A phenylalanine near the start of the chain offers its aromatic ring at one end of the binding site on RhaS, the L-rhamnose operon regulatory protein from Bacteroidia. Here a 94-residue minibinder is mutated against that site. All structures and outcomes are computer predictions, and none has been tested in the lab.

The target, possibly a single domain of RhaS: MFFKKMVEVVKENINNSSFSKDDFAAAMNVSSSLLYKKVKSLTNLSPSEFIKSIRLDFSLELIQMQKYSVTEVSELSGFSSVAYFSTVFRKHYGKSPTQIF

The starting binder: SDAEIKEHYLDILYMMDYPLKQMQLPAAEYLEPGLASLHRRVSALLERVETSDEPVSEDVKRRVASYAAQYADLAARHAAAVRERARANGLPPQ

A model of the two together, with the target as the first chain:
Amino acid sequence: MFFKKMVEVVKENINNSSFSKDDFAAAMNVSSSLLYKKVKSLTNLSPSEFIKSIRLDFSLELIQMQKYSVTEVSELSGFSSVAYFSTVFRKHYGKSPTQIF
Amino acid sequence: SDAEIKEHYLDILYMMDYPLKQMQLPAAEYLEPGLASLHRRVSALLERVETSDEPVSEDVKRRVASYAAQYADLAARHAAAVRERARANGLPPQ
């Protein structure tokens, strides 16, 4: 199943903030253009948007564990900064990470 | 081929199963009617198709189409709820 592998590959690299769409394509053993077509057709997202969505899903799972600071959640989820993490999290869930803590 | 058809329907089912599970995380604070029921039905059908040696039946195809329609409606209501929450928290509509 291609979609299941998409999720697995991104999760295996979740804490690597440098993991790019090109790294994703390489890990899926497809060209970058084929990855874009497959991810877009399955999810209506670009590969970069898909990576971000999985990082956000993972961040919510970490918040639910009640073991980590906002900074730790951001880092463990592969975001390069807490400020950026908070911004994209709010756009995705409709509230900031601190509103859930 | 039968194998290709099976793989196609498994992908459709998993594409619903994964986000339906994510929408139910307590920290997400979304309580959409029918979410848990739809997830249970999708998960059960996914398991049946995944573990069966039989070709994908017309009944399975019909059920997948029905669940996909229900998922689309629920996903639209979820997206609307996210937009409303963002607006209430001072984030402009996008």
């Amino acid at each position: 199943m291609f979609f299941k592998k998409m999720v697995e590959v991104v999760k295996e690299n979740i804490n690597n903030s440098s993991f790019s769409k090109d790294d994703f394509a390489a890990a899926m053993n497809v060209s970058s253009s084929l990855l874009y077509k497959k991810v877009k057709s399955l999810t209506n997202l670009s590969p970069s948007e898909f990576i971000k969505s999985i990082r956000l899903d993972f961040s919510l799972e970490l918040i639910q564990m009640q073991k980590y600071s906002v900074t730790e959640v951001s880092e463990l989820s592969g975001f390069s900064s807490v400020a950026y993490f908070s911004t994209v999290f709010r756009k995705h869930y409709g509230k900031s990470p601190t509103q859930i803590f | 081929s039968d194998a290709e058809i099976k793989e196609h329907y498994l992908d459709i089912l998993y594409m619903m199963d994964y986000p339906l599970k994510q929408m139910q995380l307590p920290a997400a604070e979304y309580l959409e009617p029918g979410l848990a029921s739809l997830h249970r039905r999708v998960s059960a059908l996914l398991e049946r198709v995944e573990t069966s040696d039989e070709p994908v039946s017309e009944d399975v195809k019909r059920r997948v189409a029905s669940y996909a329609a229900q998922y689309a409606d629920l996903a639209a209501r979820h997206a609307a709820a996210v937009r409303e929450r963002a607006r209430a928290n001072g984030l402009p509509p996008q």

The binder's first helix runs from the target's M1 and F3 across to D57, L60 and Q64, while its third helix meets the target's Y93, G94 and K95. Each variant is made from, and compared with, the best design so far, called the reference.

## Variant 1: two prolines

In A27->P/E29->P, the binder's loop residue A27 starts out against the target's L60 and Q64, with a backbone hydrogen bond to Q64. E29, in helix 2, has a salt bridge to the target's K95.

The variant scores below the reference and is dropped. It has no reliable placement on the target, perhaps because prolines restrict the turn between the helices.

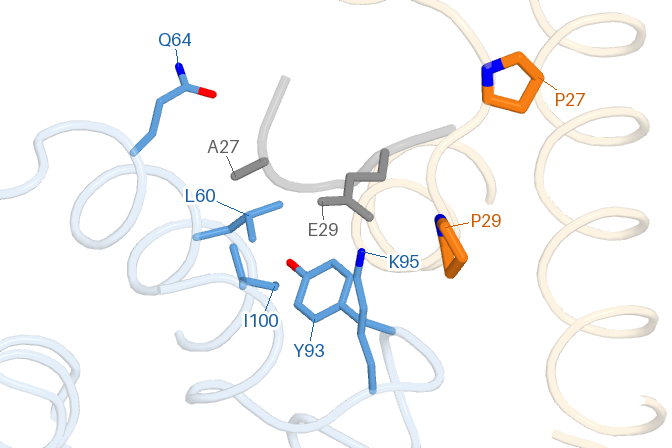
A27->P/E29->P laid onto the earlier pose, with old side chains gray, new ones orange, and target residues including L60, Q64 and K95 blue. Throughout, dashed lines are the polar contacts of just the one model drawn; the text goes by what most predictions agree on, which may be fewer bonds.

## Variant 2: tryptophan at 11

D11->W/Y30->L replaces a helix 1 aspartate that touches the target's M1 and hydrogen-bonds to the backbone of F2 and F3. The binder's Y30, in helix 2, has no lasting contact.

This pair comes out far behind in the prediction, with no dependable binding arrangement. Losing the backbone bonds is a plausible cause, though either mutation could contribute.

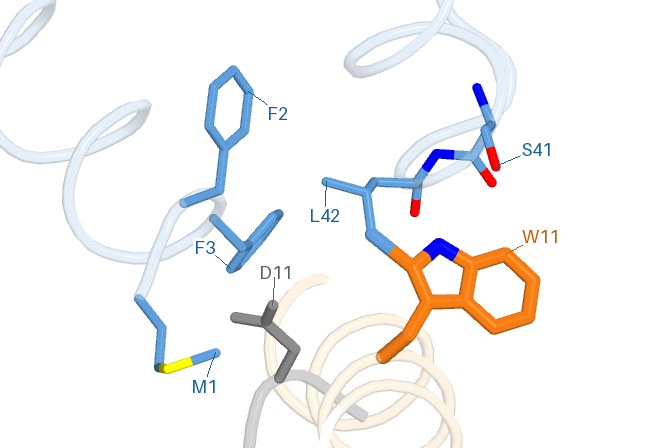
D11->W beside the target's M1, F2, F3 and L42.

## Variant 3: around the first turn

P26->D/Y30->P changes the end of helix 1, where P26 rests on the target's Q64, along with the noncontacting Y30.

The result scores far above the reference and takes its place. D26 lies against the target's Y93 and forms a salt bridge with K95, which the binder's E29 gives up. The binder also gains bonds from L25's backbone to the target's Q64, and from E50 to the target's K4. P30 makes no regular contact but may steady the turn, so credit cannot be divided.

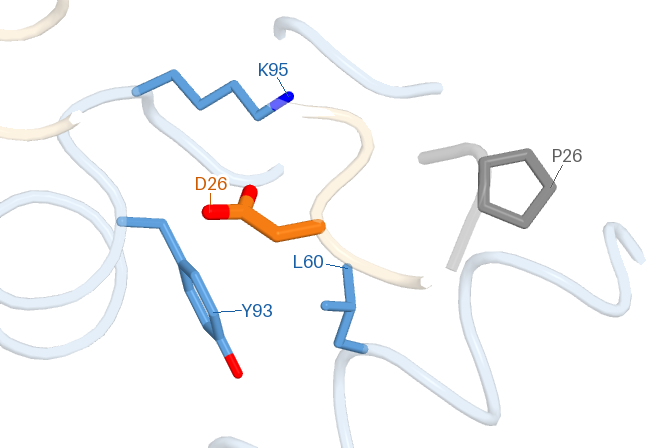
P26->D near the target's L60, Y93 and K95, with the old binder laid onto the new pose.

## Variant 4: arginines and a methionine

Of the residues changed by P19->R/Q22->M/A72->R, only Q22 engages the target, touching D57 and hydrogen-bonding to E61. P19 sits within helix 1, and A72 in helix 3.

The trio comes out ahead and is carried forward. M22 still touches the target's D57, R19 grazes it, and R72 stays out of the interface. Removing a mid-helix proline and putting positive charge near an aspartate could both help.

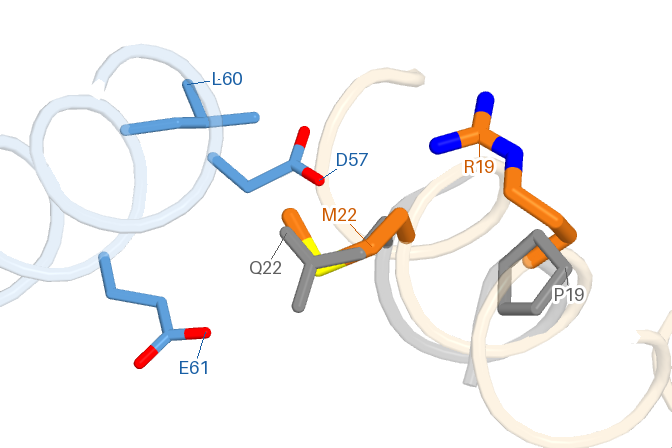
Q22->M and P19->R with the target's D57, L60 and E61.

## Variant 5: glutamine at 50

E50->Q neutralizes the helix 2 glutamate paired with the target's K4.

The prediction is about level, so the reference stays. Q50 only brushes the target's M1, suggesting that the salt bridge adds little, as is common for charge pairs exposed to water.

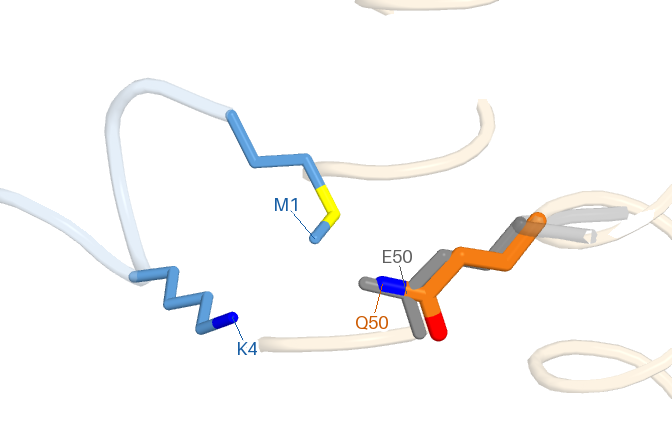
E50->Q near the target's M1 and K4.

## Variant 6: proline at 7

E7->P removes a helix 1 side chain that hydrogen-bonds to the backbone of the target's M1.

It scores about even with the reference and is not kept. P7 has no persistent contact, and the binder's Y14 leaves the target's F3. The bond from E7 appears dispensable.

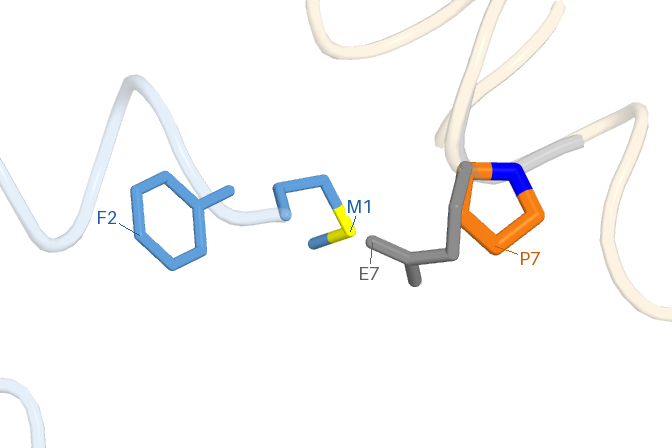
E7->P beside the target's M1 and F2.

## Variant 7: positions 22, 26 and 86

Before M22->Q/D26->Y/A86->H, the binder's M22 touches the target's D57, D26 engages the target's Y93 and K95, and A86 in helix 3 skims the target's G94.

The combination falls behind in the prediction. Q22 keeps its neighbor, Y26 bonds to the target's Y93 backbone, and H86 reaches the target's R90 and K91. These gains may not repay the lost salt bridge to K95 and the reduced packing of the binder's Y18 and L25.

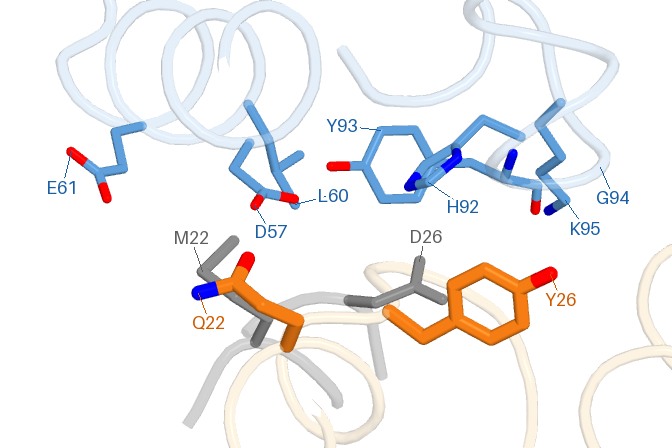
D26->Y and M22->Q among target residues including D57, L60, Y93 and K95.

## Variant 8: glutamate at 11

D11->E lengthens the acid that bonds to the backbone of the target's F2 and F3 and also touches M1 and L42.

The two designs finish roughly level, and D11 stays. E11 preserves those hydrogen bonds and adds packing against the target's F3. Either carboxylate can probably accept bonds from the free backbone NH groups at the start of the target's helix.

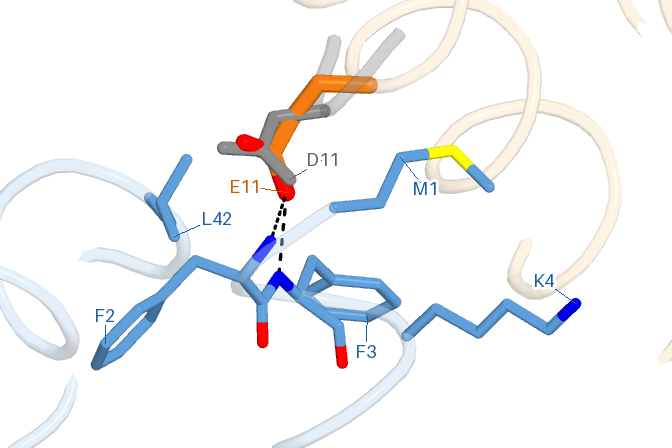
D11->E with the target's M1, F2, F3, K4 and L42.

## Variant 9: phenylalanine at 11

D11->F puts an aromatic ring in place of that same acid, beside the target's F2 and F3 backbone.

This variant scores far below the reference, and no convincing complex emerges. As a lone mutation, it pins the loss on position 11. The ring cannot replace the hydrogen bonds and may be too bulky, which also fits the tryptophan result.

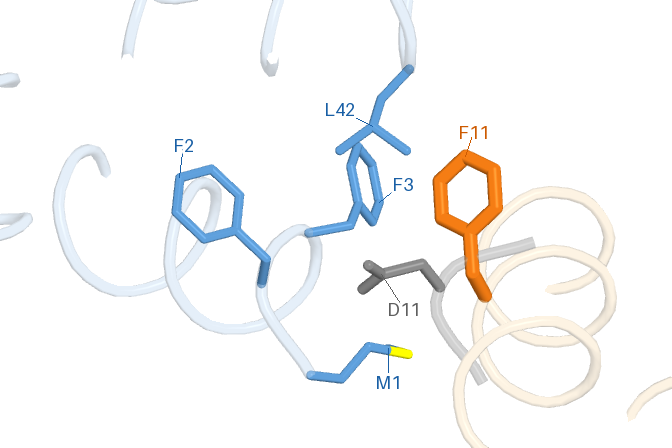
D11->F beside the target's M1, F2, F3 and L42.

## Variant 10: a charge reversal

E32->K flips the charge of a helix 2 residue with no regular target contact.

It comes out ahead and becomes the reference. K32 also stays clear of the target. Elsewhere, the binder's Y18 and D26 gain packing on the target's V7 and L60 respectively, while L25 loses some. The contacts do not clearly explain the gain, which may reflect a better charge balance.

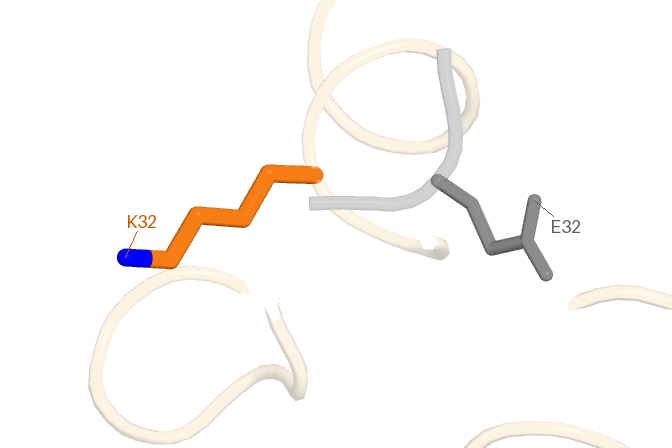
E32->K, with no target residue close enough to draw.

## Variant 11: positions 10, 15 and 85

L10->N/M15->F/R85->Q alters both ends of the interface. In helix 1, L10 touches the target's M1 and M15 its F3. In helix 3, R85 bonds to the target's Y93 backbone and lies along K95.

The prediction puts this variant behind. All these contacts survive and some are added, but the binder's E7 loses its hydrogen bond and Y18 leaves the target's V7. Polar asparagine may be a poor partner for methionine, though its effect is not isolated.

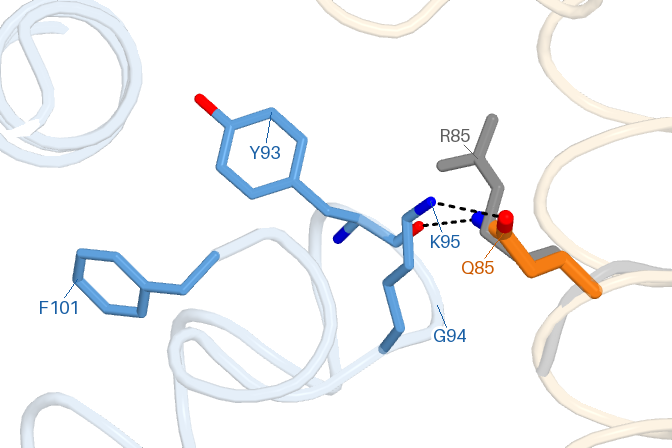
R85->Q with the target's Y93, G94, K95 and F101.

## Variant 12: helix 1 and the tail

M22->N/Q94->Y changes the methionine on the target's D57 and the terminal glutamine on the target's K91.

Together they score below the reference. N22 still meets D57, whereas Y94 finds no stable partner. The shorter side chain at 22 or the lost tail contact could be responsible.

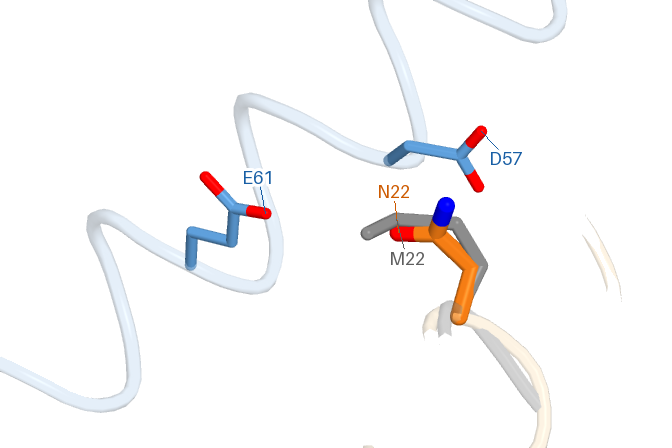
M22->N near the target's D57 and E61.

## Variant 13: positions 10 and 15

L10->Q/M15->I replaces the binder's nonpolar partners for the target's M1 and F3.

This pair comes out behind. Q10 and I15 keep those partners, and I15 adds the target's L42, but the binder's D11 and Y18 lose some packing. A polar residue at 10 is again a suspect, as is isoleucine, whose branching suits helices less well than methionine does.

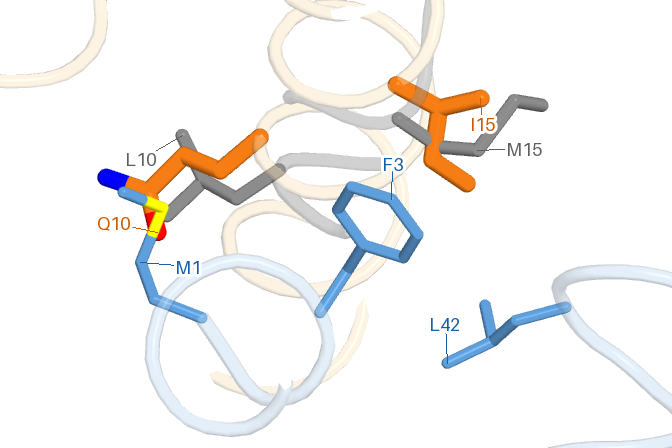
M15->I and L10->Q with the target's M1, F3 and L42.

## Variant 14: nonpolar swaps

M22->I/V82->M reshapes the side chains facing the target's D57 from helix 1 and its Y93 from helix 3.

The variant lands below the reference. Both contacts persist and I22 adds the target's E61, yet the binder's D26 leaves Y93 and N89 loses a bond to the target's Q99. The longer M82 may be crowding its neighbors.

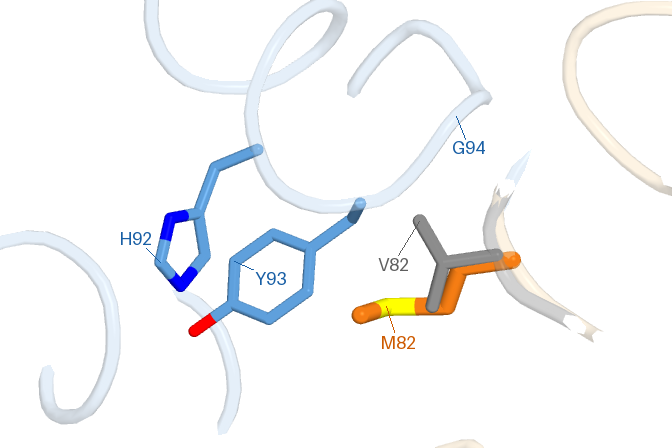
V82->M beside the target's H92, Y93 and G94.

## Variant 15: positions 46, 50 and 89

L46->I/E50->M/N89->Q changes two helix 2 residues that only graze the target's N-terminal end, plus a helix 3 asparagine bonded to the target's Q99 and G94 backbone.

The prediction hardly moves, and the reference stands. I46 loses touch, M50 settles on the target's M1, and Q89 keeps only the Q99 bond. These positions may be tolerant, or the effects may cancel.

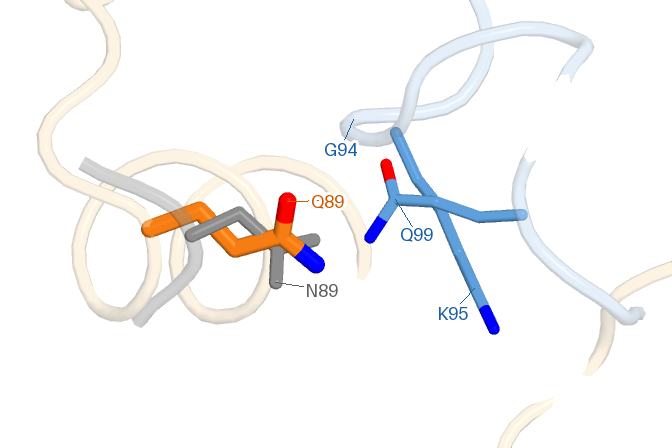
N89->Q near the target's G94, K95 and Q99.

## Variant 16: two acids

R85->D/Q94->E places acids near target lysines. The binder's R85 lies along the target's K95 and bonds to its Y93 backbone, while Q94 touches the target's K91.

The variant comes out behind. D85 forms a salt bridge with K95 but lacks the backbone bond, and E94 scarcely reaches K91. The new charge pair may not compensate for those losses.

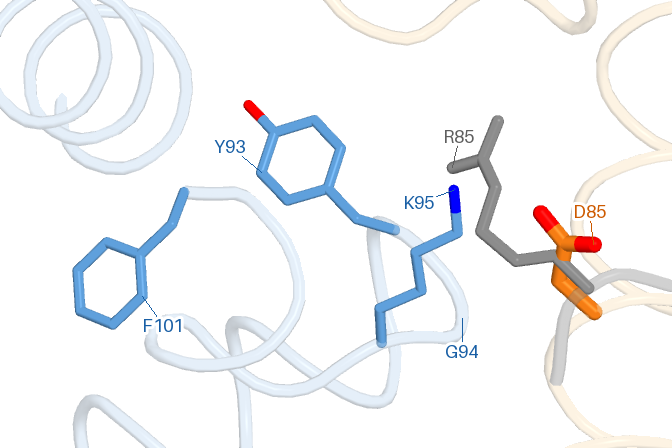
R85->D with the target's Y93, G94, K95 and F101.

## What the predictions favor

The best design is variant 10, which carries P19->R/Q22->M/P26->D/Y30->P/E32->K/A72->R and scores far above the start, with a confidently predicted interface.

Its sequence: SDAEIKEHYLDILYMMDYRLKMMQLDAAEPLKPGLASLHRRVSALLERVETSDEPVSEDVKRRVASYAAQYRDLAARHAAAVRERARANGLPPQ

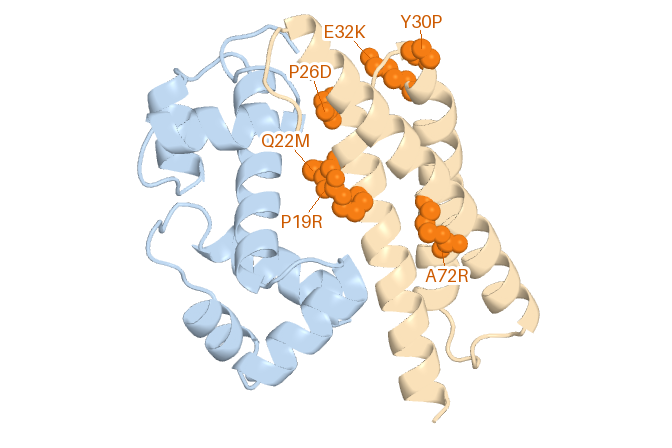
The final complex, with the target pale blue, the binder pale orange, and side chains that differ from the start as orange spheres.

The clearest preference is for an acid at binder position 11, bonding to the backbone of the target's F2 and F3. Aspartate and glutamate both serve, while aromatic rings fare badly. Around it, the favored design lays L10, Y14, M15 and Y18 over the target's nonpolar M1, F3, V7 and I54. Variants with polar residues at 10 fall behind, although all carry other mutations.

Further along, the predictions favor the binder's R19 and M22 by the target's D57, L25 by its L60 and Q64, and D26 near its Y93, with P30 just past the turn. On helix 3, compact V82 and the hydrogen-bond donor R85 meet the target's Y93. These preferences are less certain, since they rest on grouped mutations or on contacts alone, but they argue against replacing M22 or D26 or making 85 acidic.

The bonds from binder positions 7 and 50 seem optional, whereas lysine at 32 helps without touching the target. Extra contacts alone do not ensure stronger predicted binding, especially when established ones are lost.